Scientist: The target is a phBC6A51-type homeodomain-containing protein from Pseudomonadota: MSDAIHRQGSVHSSDDRRIAAIQFVLLGSMRRTAEATGIPVRTLYDWQKTDWWETLVAQVRTEMEGEIDATLSKMIQLALAATMDRLENGDYVVTAKGEIVRKPVSARDVMAILAMAIDKRQVLRDAMATVPQQRLGNLADRLRELGEHKRNATSPV

The starting design is a 63-residue minibinder: MRRERILRRLGRDPRPVLEQILIRRLRRIFISSGNRGSSFVFRIAAEIVRKNSKEIYERIALR

Co-folded model of the target and the binder:
């Protein structure tokens, strides 16, 4: 009810206001927000003077950071799964004919991925709250085994 | 609130900006100068972000 008193002359719903806040948090500019939403930049600057706008932007930032963190965790999880697949079944390589074929991951890349897994274990665990430690440990073990097999396969006999 | 109504009202598509944010954070996590192993995993993660940018954006926007 109190919002209605301050909305004389405003044509923008609460959904429109939330959309504008989302665009502002993403774009960082009232002018770009106006271009993206179709809301006049003067209206956005008027909103910037209000307590309700600052509250809404702070809320959107908090919600968006949470969704970004969850998305990053999911993307890291998928990237690790795809890395495991490439280690087991080969990396994707484009041939001279433009075909995509699978080629074994080089020993250099295997060892580099292992070093990354060791160095980044804590960061990955924290960023991927749902990724089990066993999954990270299995990646490290698989990489070590692969590096040992590649060394043995190139045996000096 | 209907997902399609919200998406229709967002106007200009900010997916390129969102992709840039996500990729920069992935780079911060994985890449320092010269680390090839982190580059390998980072390239896969960035590819996944780019291929799924619509779904990622919609998840964020509709929260």
């Amino acid at each position: 009810m109190s919002d209605a008193i301050h909305r004389q002359g405003s044509v923008h719903s609460s959904d429109d206001r939330r959309i504008a806040a989302i665009q502002f948090v993403l774009l960082g500019s009232m002018r770009r927000t106006a271009e993206a939403t179709g809301i006049p930049v003067r209206t956005l600057y008027d909103w910037q003077k209000t307590d309700w706008w600052e509250t809404l932007v702070a809320q959107v930032r908090t919600e968006m950071e949470g969704e970004i963190d969850a998305t990053l965790s999911k993307m890291i999880q998928l990237a690790l799964a795809a890395t495991m697949d490439r280690l087991e079944n080969g990396d994707y390589v484009v041939t001279a004919k433009g075909e995509i074929v699978r080629k074994p991951v080089s020993a250099r890349d295997v060892m580099a991925i292992l070093a990354m897994a060791i160095d980044k274990r804590q960061v990955l665990r924290d960023a991927m709250a749902t990724v089990p430690q066993q999954r990270l440990g299995n990646l490290a073990d698989r990489l070590r085994e692969l590096g040992e097999h590649k060394r043995n396969a190139t045996s000096p006999v | 609130m209907r997902r399609e109504r919200i998406l229709r009202r967002l106007g200009r598509d900010p997916r390129p900006v969102l992709e840039q944010i996500l990729i920069r954070r992935l780079r911060r996590i994985f890449i320092s100068s010269g680390n090839r192993g982190s580059s390998f995993v980072f390239r896969i993660a960035a590819e996944i972000v780019r291929k799924n940018s619509k779904e990622i954006y919609e998840r964020i926007a509709l929260r």

How does it sit?

Colleague: Every structure and outcome here is computed, not measured. The binder lays two helices against a mostly helical surface. In the first, Leu22, Arg25 and Leu26 gather around target Leu72. In the second, Phe40, Ile44 and Ile48 follow the target helix running through Met75 to Arg86, while Ile60 meets target Glu67. Each mutation goes into the best binder so far, the template.

Scientist: Does p.Ala61Val outperform the starting design?

Colleague: Yes, by a wide predicted margin, and it becomes the template. Ala61, late in the second helix, only grazes target Ile22, whereas valine rests against it. The extra methyl groups probably fill a hydrophobic gap. Binder Asn35 also gains a hydrogen bond to target Asp119.

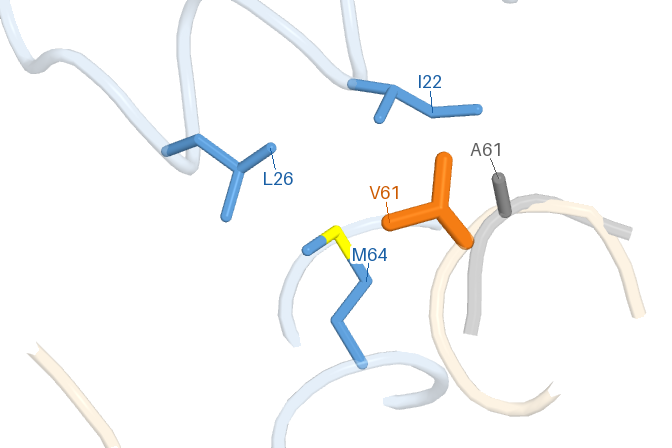
The p.Ala61Val site, with the old side chain gray, the new one orange, and target Ile22, Leu26 and Met64 blue. The close-ups each come from a single predicted structure, whose polar contacts are dashed; a bond that most other predictions lack is treated as absent in the text.

Scientist: Would a design with p.Leu22Glu and p.Phe40Leu lose grip?

Colleague: Yes, its predicted grip loosens greatly. Leu22 lies against target Thr71 and Leu72, and Phe40 against target Thr83, Arg86, Asp91 and Ile113. The variant has no reliable placement. Burying a charge or losing the ring could hurt, but the effects cannot be separated.

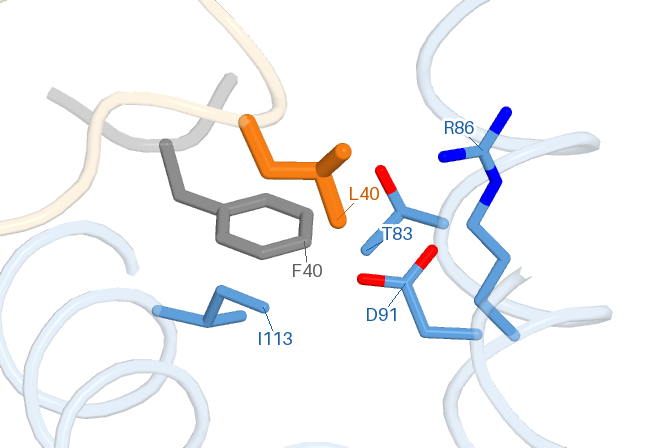
The p.Phe40Leu site with target Thr83, Arg86, Asp91 and Ile113.

Scientist: Is p.Phe40Arg worth synthesizing for tighter binding?

Colleague: No, on this template it is expected to bind far worse. A flexible, charged side chain replaces the ring beside target Arg86 and Ile113. The resulting pose is too uncertain for contacts to explain the loss.

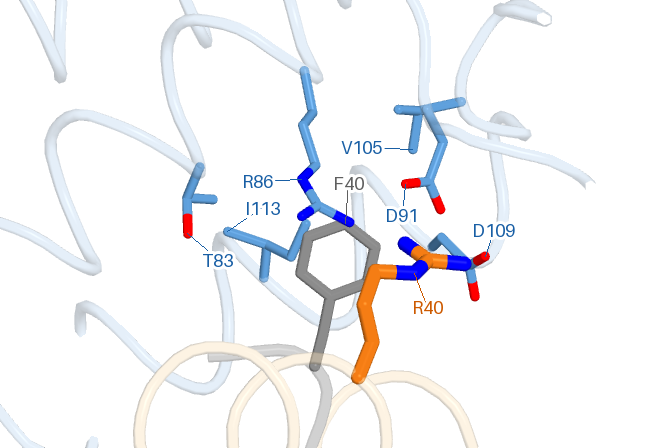
The p.Phe40Arg variant laid onto the earlier pose, with target Arg86, Asp91 and Asp109.

Scientist: How would you describe the impact of p.Ala45Tyr with p.Val61Trp?

Colleague: Strongly negative, the prediction says. Ala45 skims target Met75 and Ala79, and Val61 touches target Ile22. Either large aromatic might crowd the interface, but no dependable pose emerges to show it.

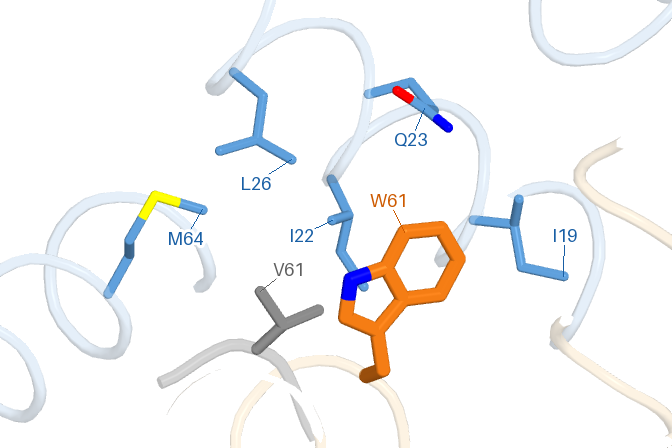
The p.Val61Trp site with target Ile19, Ile22, Leu26 and Met64.

Scientist: True or false: p.Pro14Ser changes binding very little.

Colleague: False; modelled binding improves, and this design becomes the template. Pro14, in the first helix, leans on target Gln23. Serine hydrogen-bonds to that glutamine and contacts target Leu26 and Leu27, so a small polar residue seems to suit this spot.

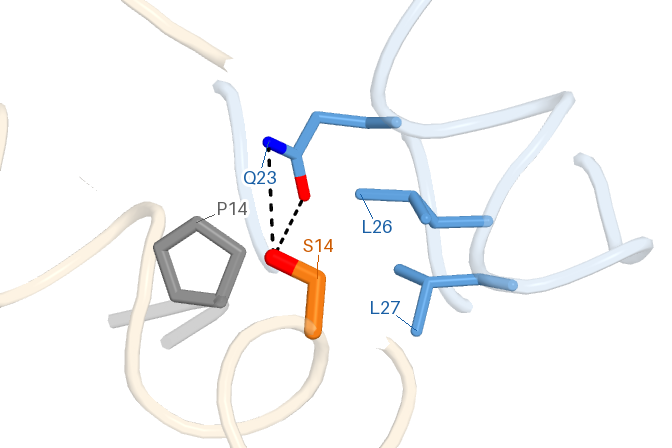
The p.Pro14Ser site with target Gln23, Leu26 and Leu27.

Scientist: True or false: p.Asn35Asp with p.Arg36Pro would boost affinity.

Colleague: False; predicted affinity stays level. Loop position 35 trades contact with target Met116 for a like charge near target Asp119. Proline drops Arg36's salt bridge to target Asp109, but also its possible repulsion from target Arg108. These changes may offset one another.

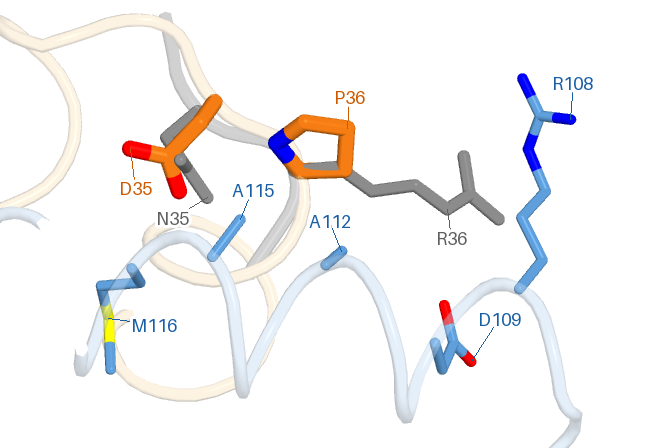
The p.Asn35Asp and p.Arg36Pro sites with target Arg108, Asp109, Ala112 and Met116.

Scientist: Does p.Ile60Val outperform the template?

Colleague: No, they are predicted to perform alike. Both side chains rest against target Glu67, so isoleucine's extra carbon appears dispensable.

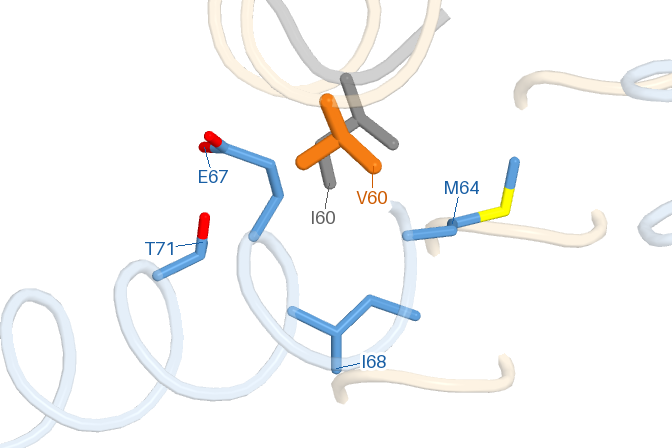
The p.Ile60Val site with target Met64, Glu67, Ile68 and Thr71.

Scientist: Would p.Ile44Asp loosen the binder's grip?

Colleague: Yes, the computed loss is large. Ile44 nestles against target Ala79, Thr83 and Arg86. Aspartate forms a salt bridge with that arginine but gives up the packing, and binder Phe40 loses target Thr83. An ion pair apparently cannot replace this nonpolar fit.

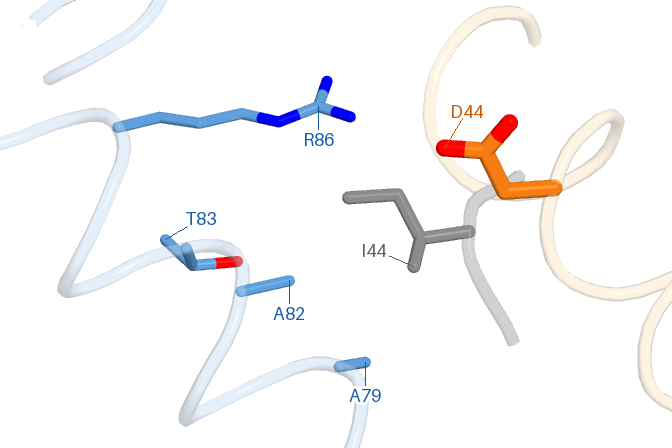
The p.Ile44Asp site with target Ala79, Ala82, Thr83 and Arg86.

Scientist: Is p.Arg25Lys worth making for a tighter hold?

Colleague: Probably not; predicted binding looks unchanged. Lysine loses the salt bridge to target Glu65 but still lies along target Ile68 and Leu72. The side chain's long hydrocarbon stem may matter more than that bridge.

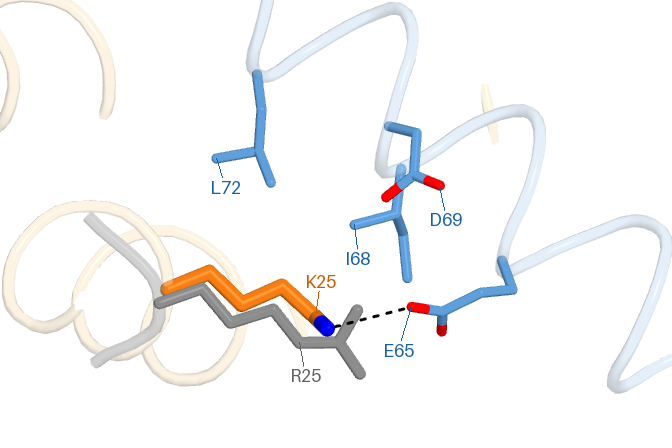
The p.Arg25Lys site with target Glu65, Ile68 and Leu72.

Scientist: What impact do p.Asp13Phe and p.Leu22Tyr have together?

Colleague: A negligible one, as modelled. Phe13 removes a negative charge near target Glu35 and touches target Leu27, Glu35 and Ala36. Tyr22 keeps leucine's contacts, adding target Ile68 and a hydrogen bond to target Thr71. However, binder Ile56 and Val61 lose contacts, which may cancel the gains.

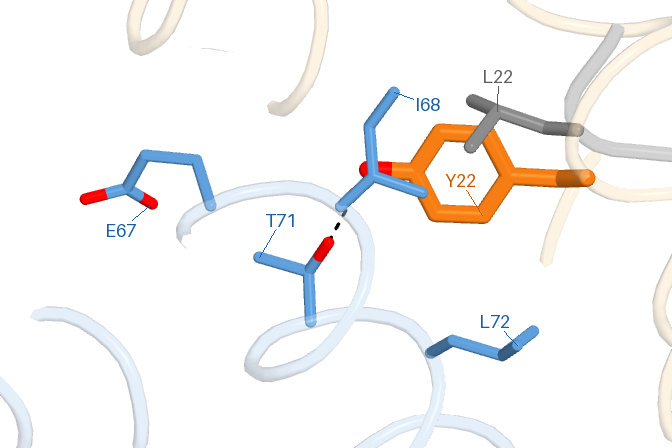
The p.Leu22Tyr site with target Ile68, Thr71 and Leu72.

Scientist: True or false: p.Arg25Glu with p.Phe40Leu makes little difference.

Colleague: False; predicted binding deteriorates. Glu25 keeps target Leu72 but loses target Ile68 and the bridge to target Glu65. Leu40 only brushes the pocket that phenylalanine occupies, around target Arg86, Val105 and Ile113. Either loss could be responsible.

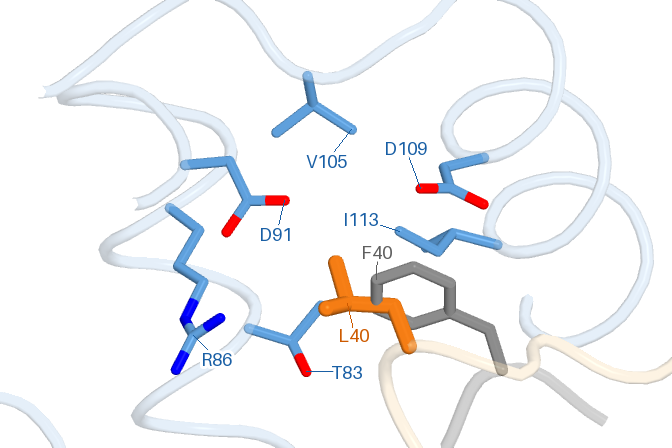
The p.Phe40Leu site with target Arg86, Asp91, Val105 and Ile113.

Scientist: True or false: p.Arg36Glu would raise affinity.

Colleague: False; computed affinity holds steady. Arg36 touches target Arg108 and Ala112 and pairs with target Asp109, while glutamate makes no lasting contact. As with proline, this suggests that position 36 contributes little overall.

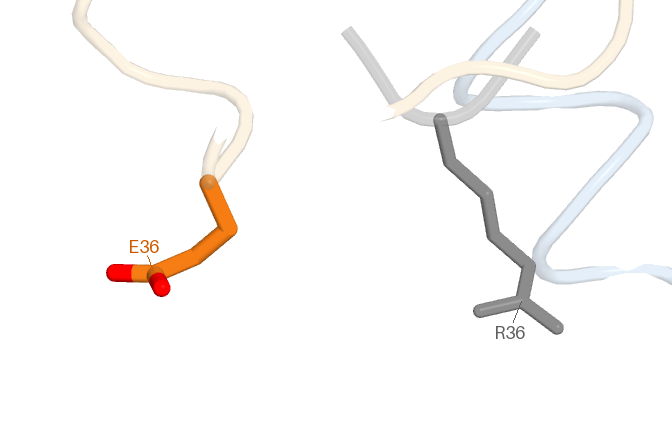
The p.Arg36Glu site, with the old binder laid onto the new pose.

Scientist: Does p.Ser33Asp with p.Phe40Arg outperform the template?

Colleague: Yes, it is predicted to bind better, and both mutations carry forward. Ser33, in the loop, grazes target Lys120, while aspartate has no steady partner. Arg40 gives up much of the ring's packing but keeps target Ile113 and forms salt bridges with target Asp91 and Asp109, despite target Arg86 nearby. Binder Arg2 and Arg3 also gain bridges to target Asp16 and Asp15, respectively.

The same arginine fares badly without Ser14 and Asp33, so its effect seems to depend on context, and neither new mutation earns the credit alone.

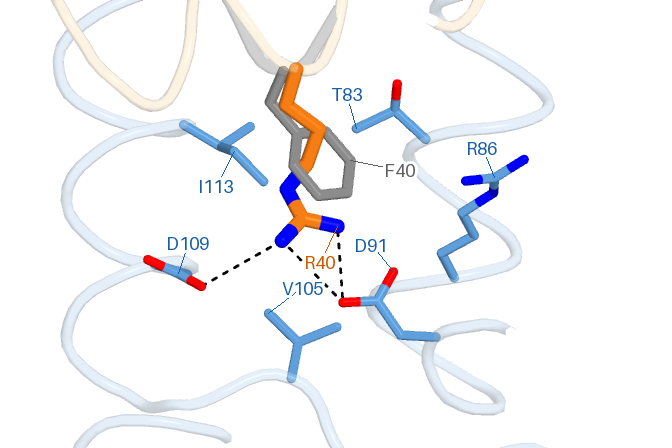
The p.Phe40Arg site with target Arg86, Asp91, Asp109 and Ile113.

Scientist: Would a p.Ile44Trp design lose grip?

Colleague: Yes, its expected grip loosens sharply. Tryptophan touches target Thr83 and Arg86 but loses isoleucine's contact with target Ala79, and the bridges from binder Arg2 and Arg3 vanish. Aspartate misses that alanine too, suggesting that the site needs a compact hydrophobic shape.

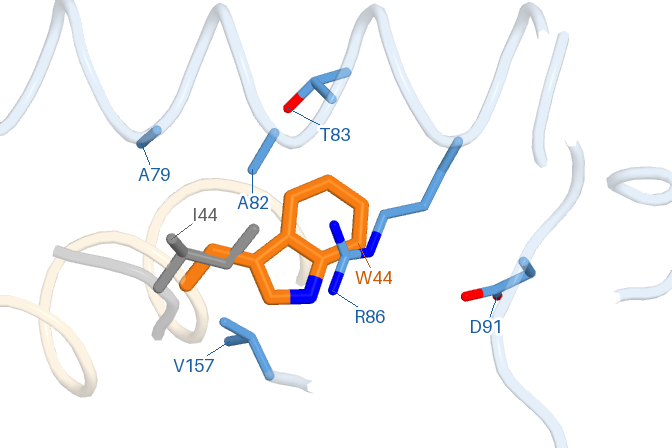
The p.Ile44Trp site with target Ala79, Thr83 and Arg86.

Scientist: Is p.Arg59Ser worth synthesizing to tighten binding?

Colleague: Probably not; modelled binding is about the same. Arg59, in the second helix, hardly reaches target Glu67 and Thr71, and serine has no stable contact, so there seems little to lose.

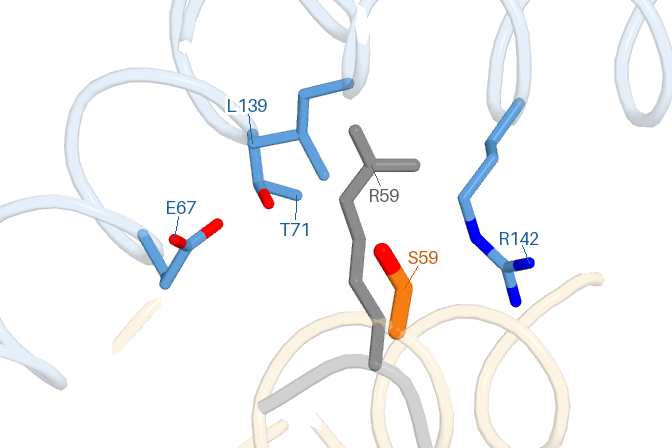
The p.Arg59Ser site with target Glu67, Thr71, Leu139 and Arg142.

Scientist: How would you describe the impact of p.Ile60Val on the present template?

Colleague: Most likely negligible, by prediction. Valine keeps target Glu67 and Ile68 and exchanges target Thr71 for Met64. Either branched side chain appears adequate.

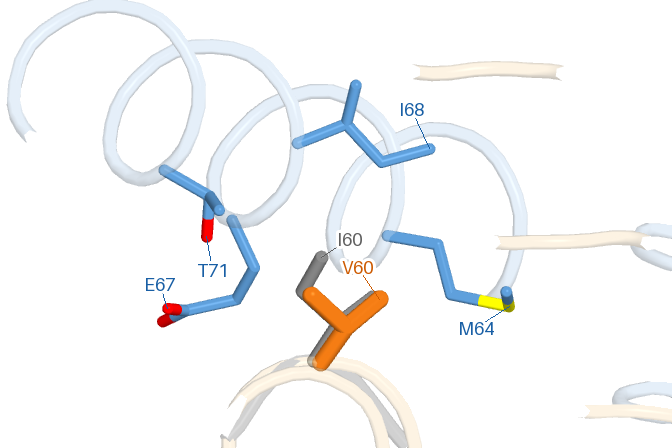
The p.Ile60Val site with target Met64, Glu67, Ile68 and Thr71.

Scientist: True or false: p.Ser39Arg with p.Ile48Leu changes binding very little.

Colleague: True, as computed. Neither residue at position 39 holds on to the target. Leu48 keeps isoleucine's contacts with target Leu78 and Ala79 and loses target Met75, apparently at little cost.

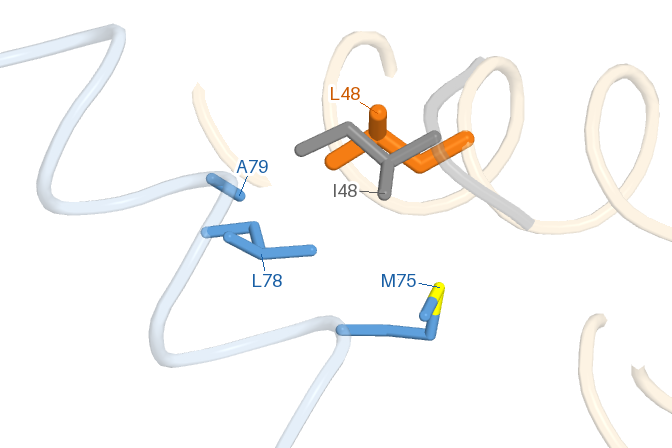
The p.Ile48Leu site with target Met75, Leu78 and Ala79.

Scientist: Which design comes out best overall?

Colleague: The one carrying p.Pro14Ser, p.Ser33Asp, p.Phe40Arg and p.Ala61Val. Its interface is confidently modelled, and it is predicted to bind far better than the start: MRRERILRRLGRDSRPVLEQILIRRLRRIFISDGNRGSSRVFRIAAEIVRKNSKEIYERIVLR

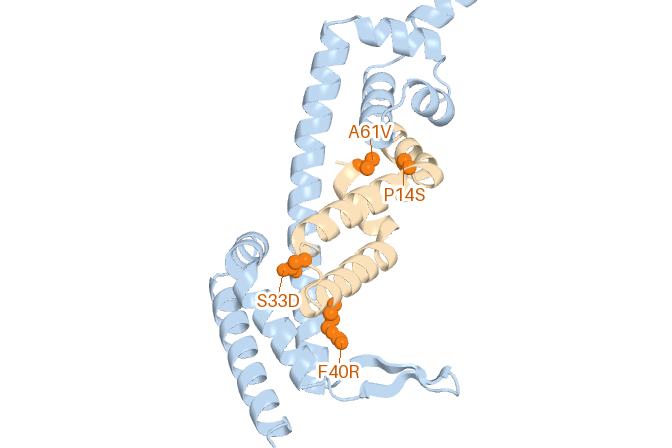
The final complex, with the target pale blue, the binder pale orange, and side chains that differ from the start as orange spheres.

Scientist: What does this target want from a binder?

Colleague: The predictions favor a nonpolar core along the target's surface from Ile68 to Ala79, supplied by binder Leu22, Leu26, Ile44, Ile48 and the stem of arginine or lysine at 25. Ile44 is the clearest requirement, since both aspartate and tryptophan are very costly there.

They also favor valine at binder position 61 and serine at 14, although the target contacts these first make are not evident in the final model. Binder position 40 suits phenylalanine or, alongside Ser14 and Asp33, an arginine that reaches target Asp91 and Asp109. Binder positions 36, 39, 59 and 60 tolerate the replacements tried.

The predictions disfavor leucine at binder position 40 combined with glutamate at 22 or 25, and large aromatics at 45 and 61 together. An added salt bridge or hydrogen bond has to be weighed against the packing lost with it.